Side-chain substitutions in an antibody Fv against an Mth938-like domain

The target is an Mth938-like domain-containing protein: MIESYRFGRIIVDGVEYDRDLIILPGRIKRNWWRVEGHQLRLEDLTEILESDIEILVVGQGAYGMMKIGDDVTKALAERGIKLFADNTERACEIFNEFIRIGKKTAASLHLTC

The starting binder is an antibody Fv: VH: EVKLHQSGAELVNPGASVKISCKAPGYKNIPQLVEWVKQRPGHGLEWIGEILIVFDEKNYNEKFKDKATFTADTSSNTAYMQLSSLTSDDSAVYYCAKYPPEYWGQGTTVTVSS VL: DIELTQSPSSMYASLGERVTITCKASQDISNRLNWFQQKPGKSPKTLIYHATNLMDGVPSRFSGSGSGQDYSLIISSLEFEDMGIYYCLQYYSRPFTFGGGTKLELK

Predicted starting complex, target first:
């Protein structure tokens, strides 16, 4: 569960993080970075694509400015993984909703701009 | 906090159908698991069922499975409940709510005339 | 179906009084219980989620307690605006079910 989010900071299960991250069932990849910092590409999501998930939630930064690559959209669709992208505050809320529903859900979260 | 907005009040004849909408204006992504609840004066509240929009998964209270039909339009991020074969027992206020029922729509009054 | 029994069905209380409303489930529901208030002509307003957590914007005089089958909503010091009907709701298993309500009236 994501307990709180604000620009550049997030609390997940009582632990504070100040860098971009991926939340997976049962673990967190901290200090997540993207090859193209302003755009999400398929190569940035290796751990997601290796996990057994139904839903990926993408936090596109505080103002929703991170772009989602077409390669990501296509690869997720081919695997039957539903994609939700929004500004990161909303993404945190969407993630928590699916966790409470009981769906296998991951999040990749950009915490700043 | 998500704010849910429902379609307006309906006055209808017996035997007709109505379709109630539920959306979250100003949000890119509506809450995906939407609950539907009936309230009649003096009868408390009854859970009608739910729809998980992203997967089009539906659960109906057995009591309402022949009365209510859930749909959603993902392009407009709107959930719908259709009530069919209306009788005076269907005159009620109907609510949508976000799962688990925490944020409620404003309600839609359905009045089945004589 | 899981049955929720609320007590009392109605009550009168004075301003400043401590009020306790109970909800008993027919089986263990593992804190999957919400409390909500409804005023005449208004939609429900959730006060407490997951048995004990206060919703944002709800006054701190409200609290929830309990576990297993036995749950309580507590108003530490009753205010005029607290008049209305209070319901519990379980979301542990489908179909979701509601308590019968507790009508709270001021003396």
């Amino acid at each position: 569960m994501i307990e709180s989010y604000r620009f550049g900071r997030i609390i997940v299960d009582g632990v504070e993080y100040d860098r971009d991250l991926i939340i997976l069932p049962g673990r967190i990849k901290r200090n997540w970075w993207r090859v193209e910092g302003h755009q999400l590409r398929l190569e940035d999501l290796t751990e997601i694509l290796e996990s057994d998930i139904e839903i990926l939630v993408v936090g596109q930064g505080a103002y929703g400015m991170m772009k989602i690559g077409d390669d990501v959209t296509k690869a997720l669709a081919e695997r039957g993984i539903k994609l939700f992208a929004d500004n990161t505050e909303r993404a945190c809320e969407i993630f928590n909703e699916f966790i409470r529903i009981g769906k296998k859900t991951a999040a990749s979260l950009h915490l700043t701009c | 906090e998500v704010k849910l907005h429902q379609s307006g009040a309906e006055l209808v004849n017996p035997g007709a159908s109505v379709k109630i909408s539920c959306k979250a204006p100003g949000y890119k992504n509506i809450p995906q698991l939407v609950e539907w609840v009936k309230q009649r004066p003096g009868h408390g509240l009854e859970w009608i069922g739910e729809i998980l929009i992203v997967f089009d998964e539906k659960n109906y209270n057995e009591k309402f499975k022949d009365k209510a039909t859930f749909t959603a339009d993902t392009s407009s991020n709107t959930a719908y409940m259709q009530l069919s074969s209306l009788t005076s027992d269907d005159s009620a206020v109907y609510y949508c709510a976000k799962y688990p029922p925490e944020y409620w729509g404003q309600g839609t009054t359905v009045t089945v005339s004589s | 179906d899981i049955e929720l029994t609320q007590s009392p069905s109605s009550m009168y209380a004075s301003l400043g009084e401590r009020v306790t409303i109970t909800c008993k489930a027919s089986q263990d529901i593992s804190n999957r219980l919400n409390w909500f208030q409804q005023k005449p002509g208004k939609s429900p307003k959730t006060l407490i989620y997951h048995a004990t957590n206060l919703m944002d914007g709800v006054p701190s005089r409200f609290s929830g307690s309990g576990s297993g089958q036995d749950y309580s909503l507590i108003i530490s010091s009753l205010e005029f605006e607290d008049m209305g009907i209070y319901y519990c709701l379980q979301y542990y298993s489908r179909p979701f079910t509601f308590g019968g309500g507790t009508k709270l009236e001021l003396k």

The site comprises the target's helical residues Arg90, Glu93, Ile94, Glu97, Phe98, Arg100 and Ile101, strand residues Ile55, Lys82 and Phe84, and loop residue Lys103. It thus mixes hydrophobic side chains with charges of both signs. All structures and changes in binding described here are computed, and none has been checked by experiment.

Residues labelled heavy belong to the binder, numbered sequentially along that chain and not by an antibody scheme. Each step modifies the reference, the best design so far, and is compared with it.

Step 1 is heavy Ile30→Phe/Phe55→Leu. According to the prediction, this variant binds better than the starting design. In CDR-H1, heavy Ile30 has no steady contact, whereas Phe lies against target Glu93, Ile94 and Glu97. In CDR-H2, heavy Leu55 keeps target Lys82 and exchanges Ile55 for Phe84. Heavy Tyr27, already on target Arg90, adds contact with Ile94 and a hydrogen bond to Glu93, while heavy Tyr99 gains a backbone hydrogen bond to target Arg100. Fuller coverage of the helix may explain the gain, though neither substitution is isolated. Both enter the reference.

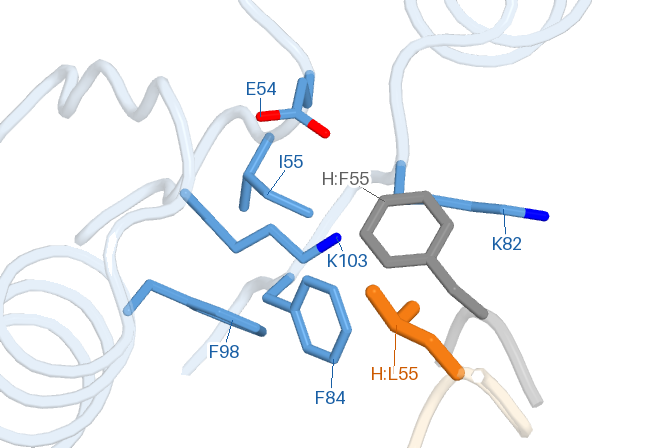
Heavy Phe55→Leu near target Ile55, Lys82 and Phe84, with the old side chain gray, the new one orange and target residues blue. The close-ups each come from a single predicted structure, whose polar contacts are dashed; only those that persist from model to model count as bonds in the text.

Step 2 is heavy Glu57→Gln/Pro100→Phe. Following these substitutions, the modelled complex is much less stable. In CDR-H2, the salt bridge from heavy Glu57 to target Lys103 becomes a neutral hydrogen bond. In CDR-H3, heavy Pro100 only grazes target Arg100, and Phe finds no steady partner. The binder shifts, and heavy Tyr99 loses its backbone hydrogen bond. The lost charge, an altered loop or both could be responsible.

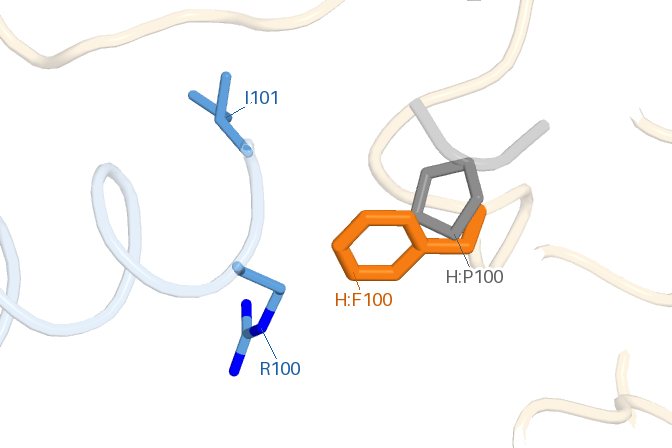
Heavy Pro100→Phe beside target Arg100 and Ile101.

Step 3 is heavy Glu57→Tyr/Pro100→Leu. Once these are made, the binder is expected to grip far more loosely than the reference. No reliable binding geometry emerges, so new contacts cannot be described. Chemically, Tyr cannot form the salt bridge to target Lys103, and Leu lacks the backbone restraint of proline.

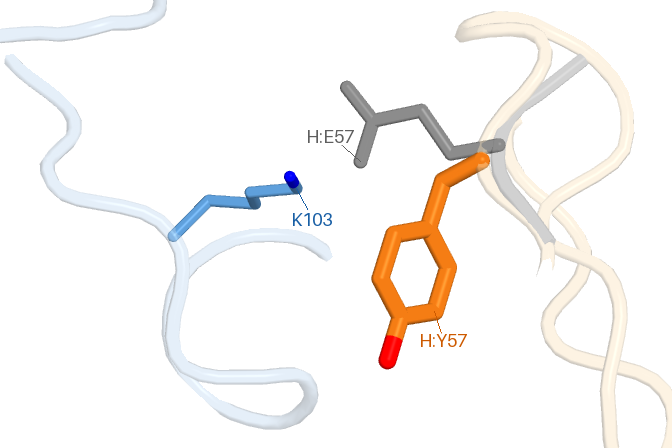
Heavy Glu57→Tyr near target Lys103, with the variant laid onto the earlier design's pose.

Step 4, heavy Pro31→Leu/Val54→Ile, probably gives a much worse binder, by computation. In the reference, heavy Pro31 of CDR-H1 rests on target Ile94, Glu97 and Phe98, and heavy Val54 of CDR-H2 on target Phe84 and Phe98. The variant cannot be placed with confidence. Both replacements are larger, so crowding around target Phe98 is one possible cause.

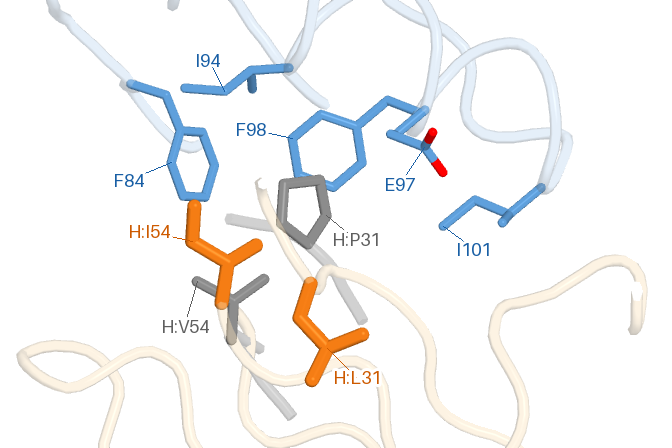
Heavy Pro31→Leu/Val54→Ile among target Phe84, Ile94, Glu97 and Phe98.

Step 5 introduces heavy Tyr27→Asn/Phe30→Asn, and predicted binding weakens greatly. Both asparagines hydrogen-bond to target Arg90, and heavy Asn27 also rests against it, but the rings' contacts with target Glu93, Ile94 and Glu97 disappear. Small amides seem a poor exchange for broad aromatic surfaces here, even when they find polar partners.

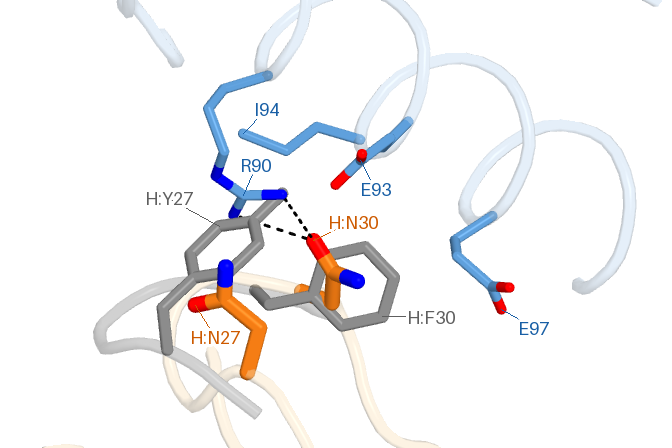
Heavy Tyr27→Asn/Phe30→Asn with target Arg90, Glu93, Ile94 and Glu97.

Step 6 is heavy Pro31→Asn/Pro100→Glu. The prediction has this variant binding far worse than the reference, with no trustworthy pose. Heavy position 31 now offers a polar amide to the greasy target Ile94 and Phe98. An acid near target Arg100 looks attractive, but any benefit is hidden in a variant that strips prolines from two loops.

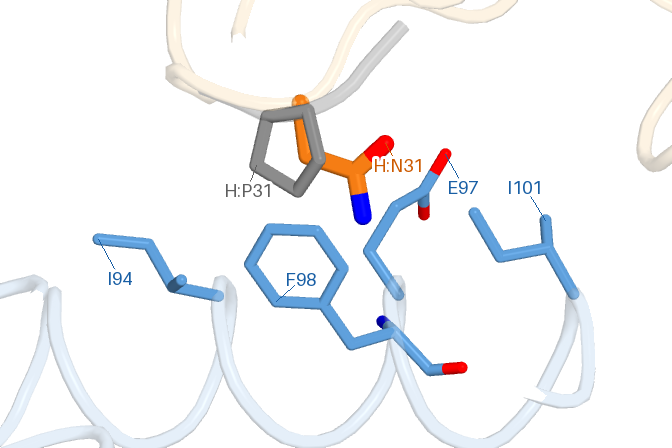
Heavy Pro31→Asn facing target Ile94, Glu97, Phe98 and Ile101.

Step 7 is heavy Tyr27→Leu alone, after which the computed complex is much less stable. Tyr lies on target Arg90 and Ile94 and hydrogen-bonds to Glu93, while Leu makes no lasting contact. Heavy Pro31 also loses target Ile94, although heavy Leu55 picks up target Phe98. Hydrophobic character alone appears insufficient at heavy position 27.

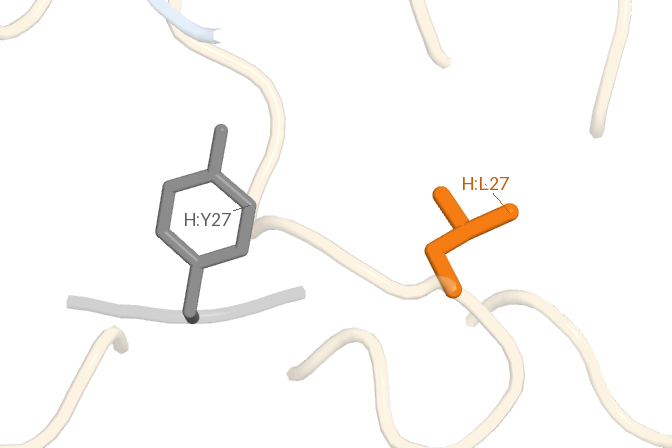
Heavy Tyr27→Leu, with the old binder laid onto the new pose and no target residue near enough to draw.

Step 8 is heavy Phe30→Ile/Pro31→Ile. With these in place, the predicted grip is much looser. Heavy Ile30 merely brushes target Arg90 and Glu97, giving up the ring's broad contact. Heavy Ile31 keeps target Glu97 and Phe98 but not Ile94. The unchanged heavy Tyr27 loses all its contacts too, which suggests that CDR-H1 settles on the helix as a unit.

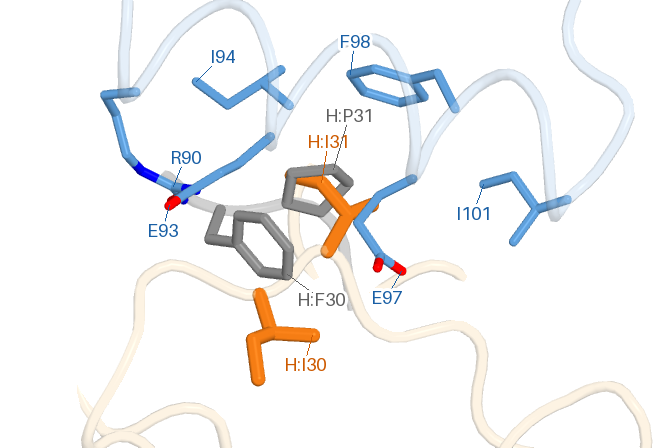
Heavy Phe30→Ile/Pro31→Ile along target Arg90, Glu93, Ile94, Glu97 and Phe98.

Step 9, heavy Pro31→Val, is likely a far worse binder, according to the model. Val reaches target Glu97 and Phe98 but misses Ile94, and heavy Tyr27 again comes away from the target. One substitution of similar size is thus enough to reproduce much of the previous loss. Proline's ring restricts the backbone, and may hold the loop in a shape that presents its neighbours.

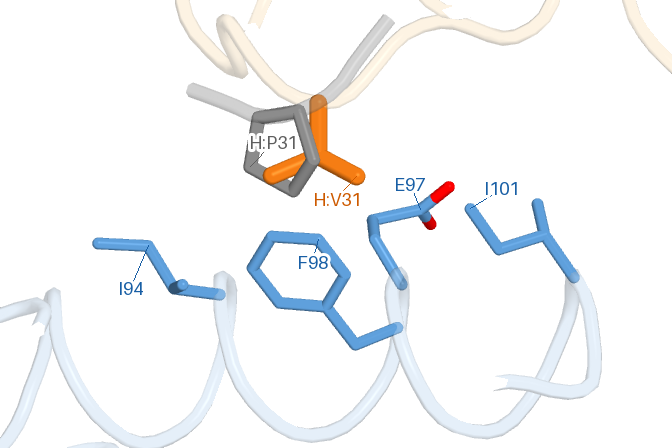
Heavy Pro31→Val opposite target Ile94, Glu97, Phe98 and Ile101.

Step 10 is heavy Tyr27→Phe. If it is introduced, binding is predicted to weaken sharply. Only the hydroxyl that bonds to target Glu93 is removed, yet the model no longer finds a convincing pose. That bond probably matters, although its loss cannot be examined structurally here.

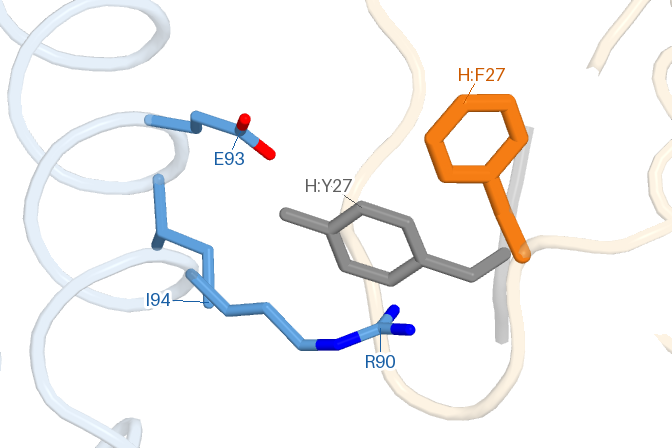
Heavy Tyr27→Phe beside target Arg90, Glu93 and Ile94.

Step 11 is heavy Leu33→Phe/Val54→Ile. By the prediction, this variant binds much worse than the reference. Heavy Leu33, in CDR-H1, normally meets target Ile101, and heavy Val54 meets target Phe84 and Phe98. The variant's placement is too uncertain to read. Added bulk may disturb these hydrophobic contacts, but neither substitution can be singled out.

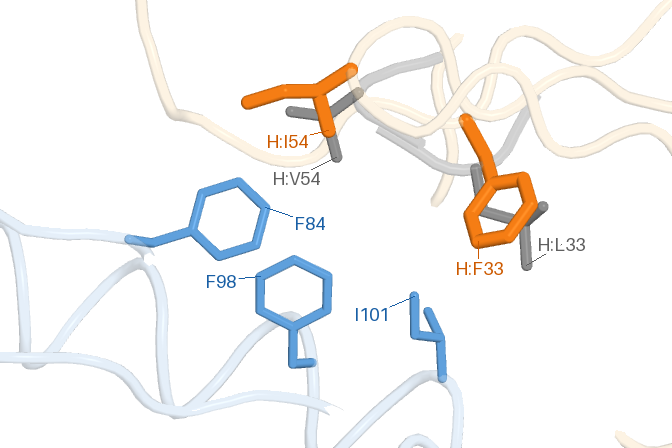
Heavy Leu33→Phe/Val54→Ile with target Phe84, Phe98 and Ile101.

Step 12 is heavy Pro101→Phe, in CDR-H3. Following it, the complex is predicted to be more stable, and the variant becomes the reference. Neither side chain touches the target steadily. Heavy Phe30 even loses target Ile94, and heavy Tyr99 its backbone hydrogen bond to target Arg100. The contacts do not explain the gain, which may arise within the antibody.

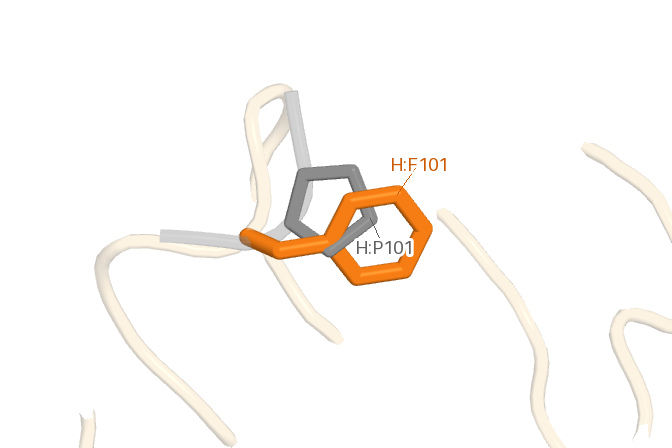
Heavy Pro101→Phe, with no target residue close enough to be shown.

Step 13 is heavy Phe30→Tyr/Gln32→Tyr. Once both are made, the binder is expected to grip more tightly, and both are carried forward. Heavy Tyr30 stays against target Glu93 and Glu97 and adds a hydrogen bond to Glu97, an acid well suited to a hydroxyl donor. Heavy position 32, also in CDR-H1, has no steady contact before or after. The new bond is a plausible cause, but an indirect contribution from heavy Tyr32 cannot be excluded.

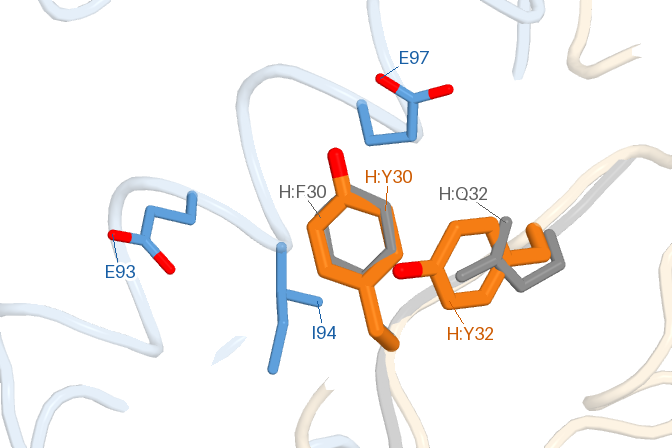
Heavy Phe30→Tyr/Gln32→Tyr near target Glu93, Ile94 and Glu97.

Step 14, heavy Pro31→Tyr/Val54→Ile, is computed to be probably a much worse binder. Heavy Ile54 retains target Phe84 and Phe98. Heavy Tyr31 keeps target Ile94 and Glu97, loses Phe98 and hydrogen-bonds to Arg90, which also gains backbone hydrogen bonds with heavy Tyr27 and Lys28. However, heavy Tyr27 loses target Glu93 and Ile94, and heavy Tyr30 loses target Glu93. As in step 5, extra bonds to target Arg90 do not seem to repay a disturbed CDR-H1.

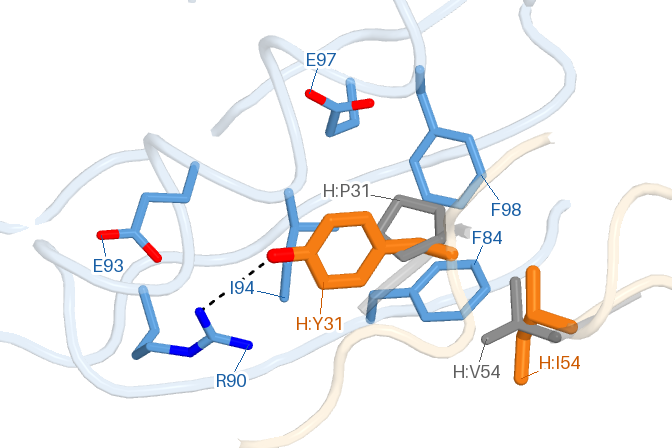
Heavy Pro31→Tyr/Val54→Ile among target Phe84, Arg90, Glu93, Ile94, Glu97 and Phe98.

Step 15 introduces heavy Tyr27→Ser/Leu33→Phe, and modelled binding weakens greatly. Heavy Phe33 still meets target Ile101. Heavy Ser27 loses the tyrosine's packing on target Arg90 and Ile94, along with its hydrogen bonds to Glu93 and the Arg90 backbone. A hydroxyl on so short a side chain presumably cannot reach, though heavy Phe33 may share the blame.

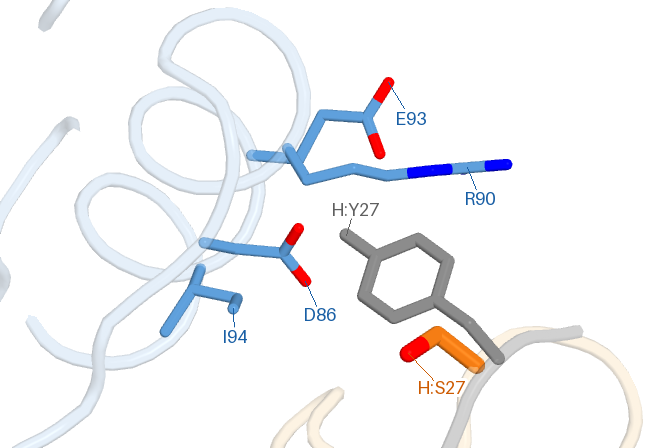
Heavy Tyr27→Ser with target Asp86, Arg90, Glu93 and Ile94.

Step 16 is heavy Glu102→Trp, in CDR-H3. According to the prediction, this variant binds about as well as the reference, which is kept. Heavy Glu102 forms a salt bridge with target Arg100 in the starting design but has no steady contact by now. Trp lies against that arginine, a common pairing, without an evident net benefit.

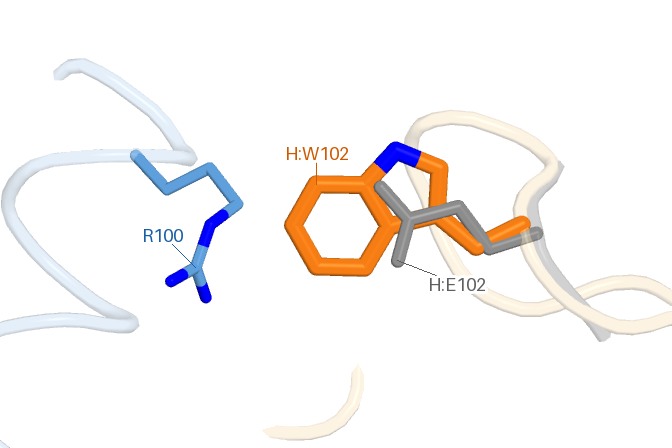
Heavy Glu102→Trp next to target Arg100.

Step 17 is heavy Glu57→Trp. Following it, the computed complex is much less stable. Trp packs against target Lys103, but the salt bridge is gone. This isolated substitution agrees with steps 2 and 3 in suggesting that the position needs a negative charge.

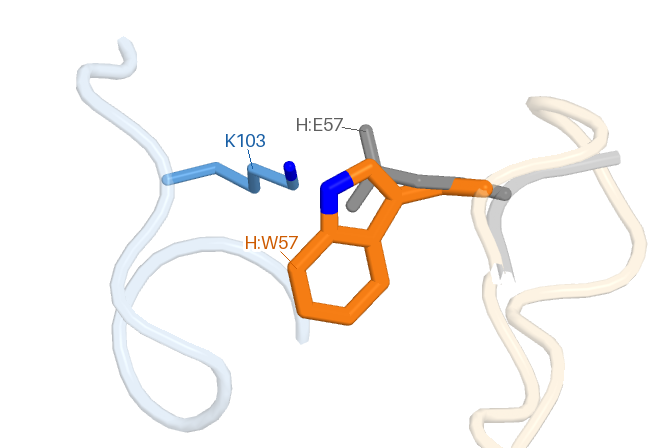
Heavy Glu57→Trp next to target Lys103.

The best design is therefore that of step 13, carrying heavy Ile30→Tyr/Gln32→Tyr/Phe55→Leu/Pro101→Phe and an unchanged light chain. It is predicted to bind far better than the start, with a confidently modelled interface.

Its sequence is: VH: EVKLHQSGAELVNPGASVKISCKAPGYKNYPYLVEWVKQRPGHGLEWIGEILIVLDEKNYNEKFKDKATFTADTSSNTAYMQLSSLTSDDSAVYYCAKYPFEYWGQGTTVTVSS VL: DIELTQSPSSMYASLGERVTITCKASQDISNRLNWFQQKPGKSPKTLIYHATNLMDGVPSRFSGSGSGQDYSLIISSLEFEDMGIYYCLQYYSRPFTFGGGTKLELK

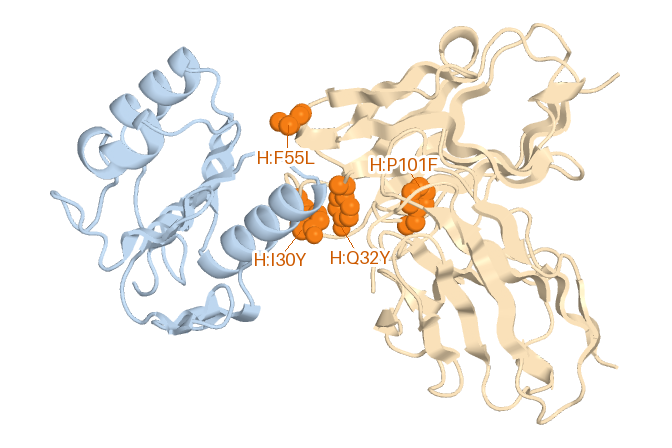
The whole final complex, with the target pale blue, the binder pale orange and side chains that differ from the start as orange spheres.

Against this target, the predictions favor an interface carried by the heavy chain. Along the target helix from Arg90 to Glu97, they favor tyrosines at heavy 27 and 30, whose rings cover the surface while they hydrogen-bond to target Glu93 and Glu97. Heavy Pro31 sits beside them on target Ile94, Glu97 and Phe98, and probably shapes the loop.

The hydrophobic patch takes moderate aliphatic side chains: heavy Val54 on target Phe84 and Phe98, heavy Leu55 on target Lys82 and Phe84, and heavy Leu33 and Leu52, joined by the ring of heavy Tyr99, on target Ile101. Salt bridges link heavy Glu57 to target Lys103 and heavy Lys98 to target Glu97, although that lysine also lies near the like charge of target Arg100. Heavy Phe101 is favored for reasons the contacts do not reveal, and heavy 102 tolerates Glu or Trp.

The predictions argue most clearly against replacing heavy Tyr27, Pro31 or Glu57, and against trading packing on the helix for hydrogen bonds to target Arg90. Enlarging heavy Leu33 or Val54 and replacing heavy Pro100 also look risky, but these appear only in paired substitutions, so their own effects remain uncertain.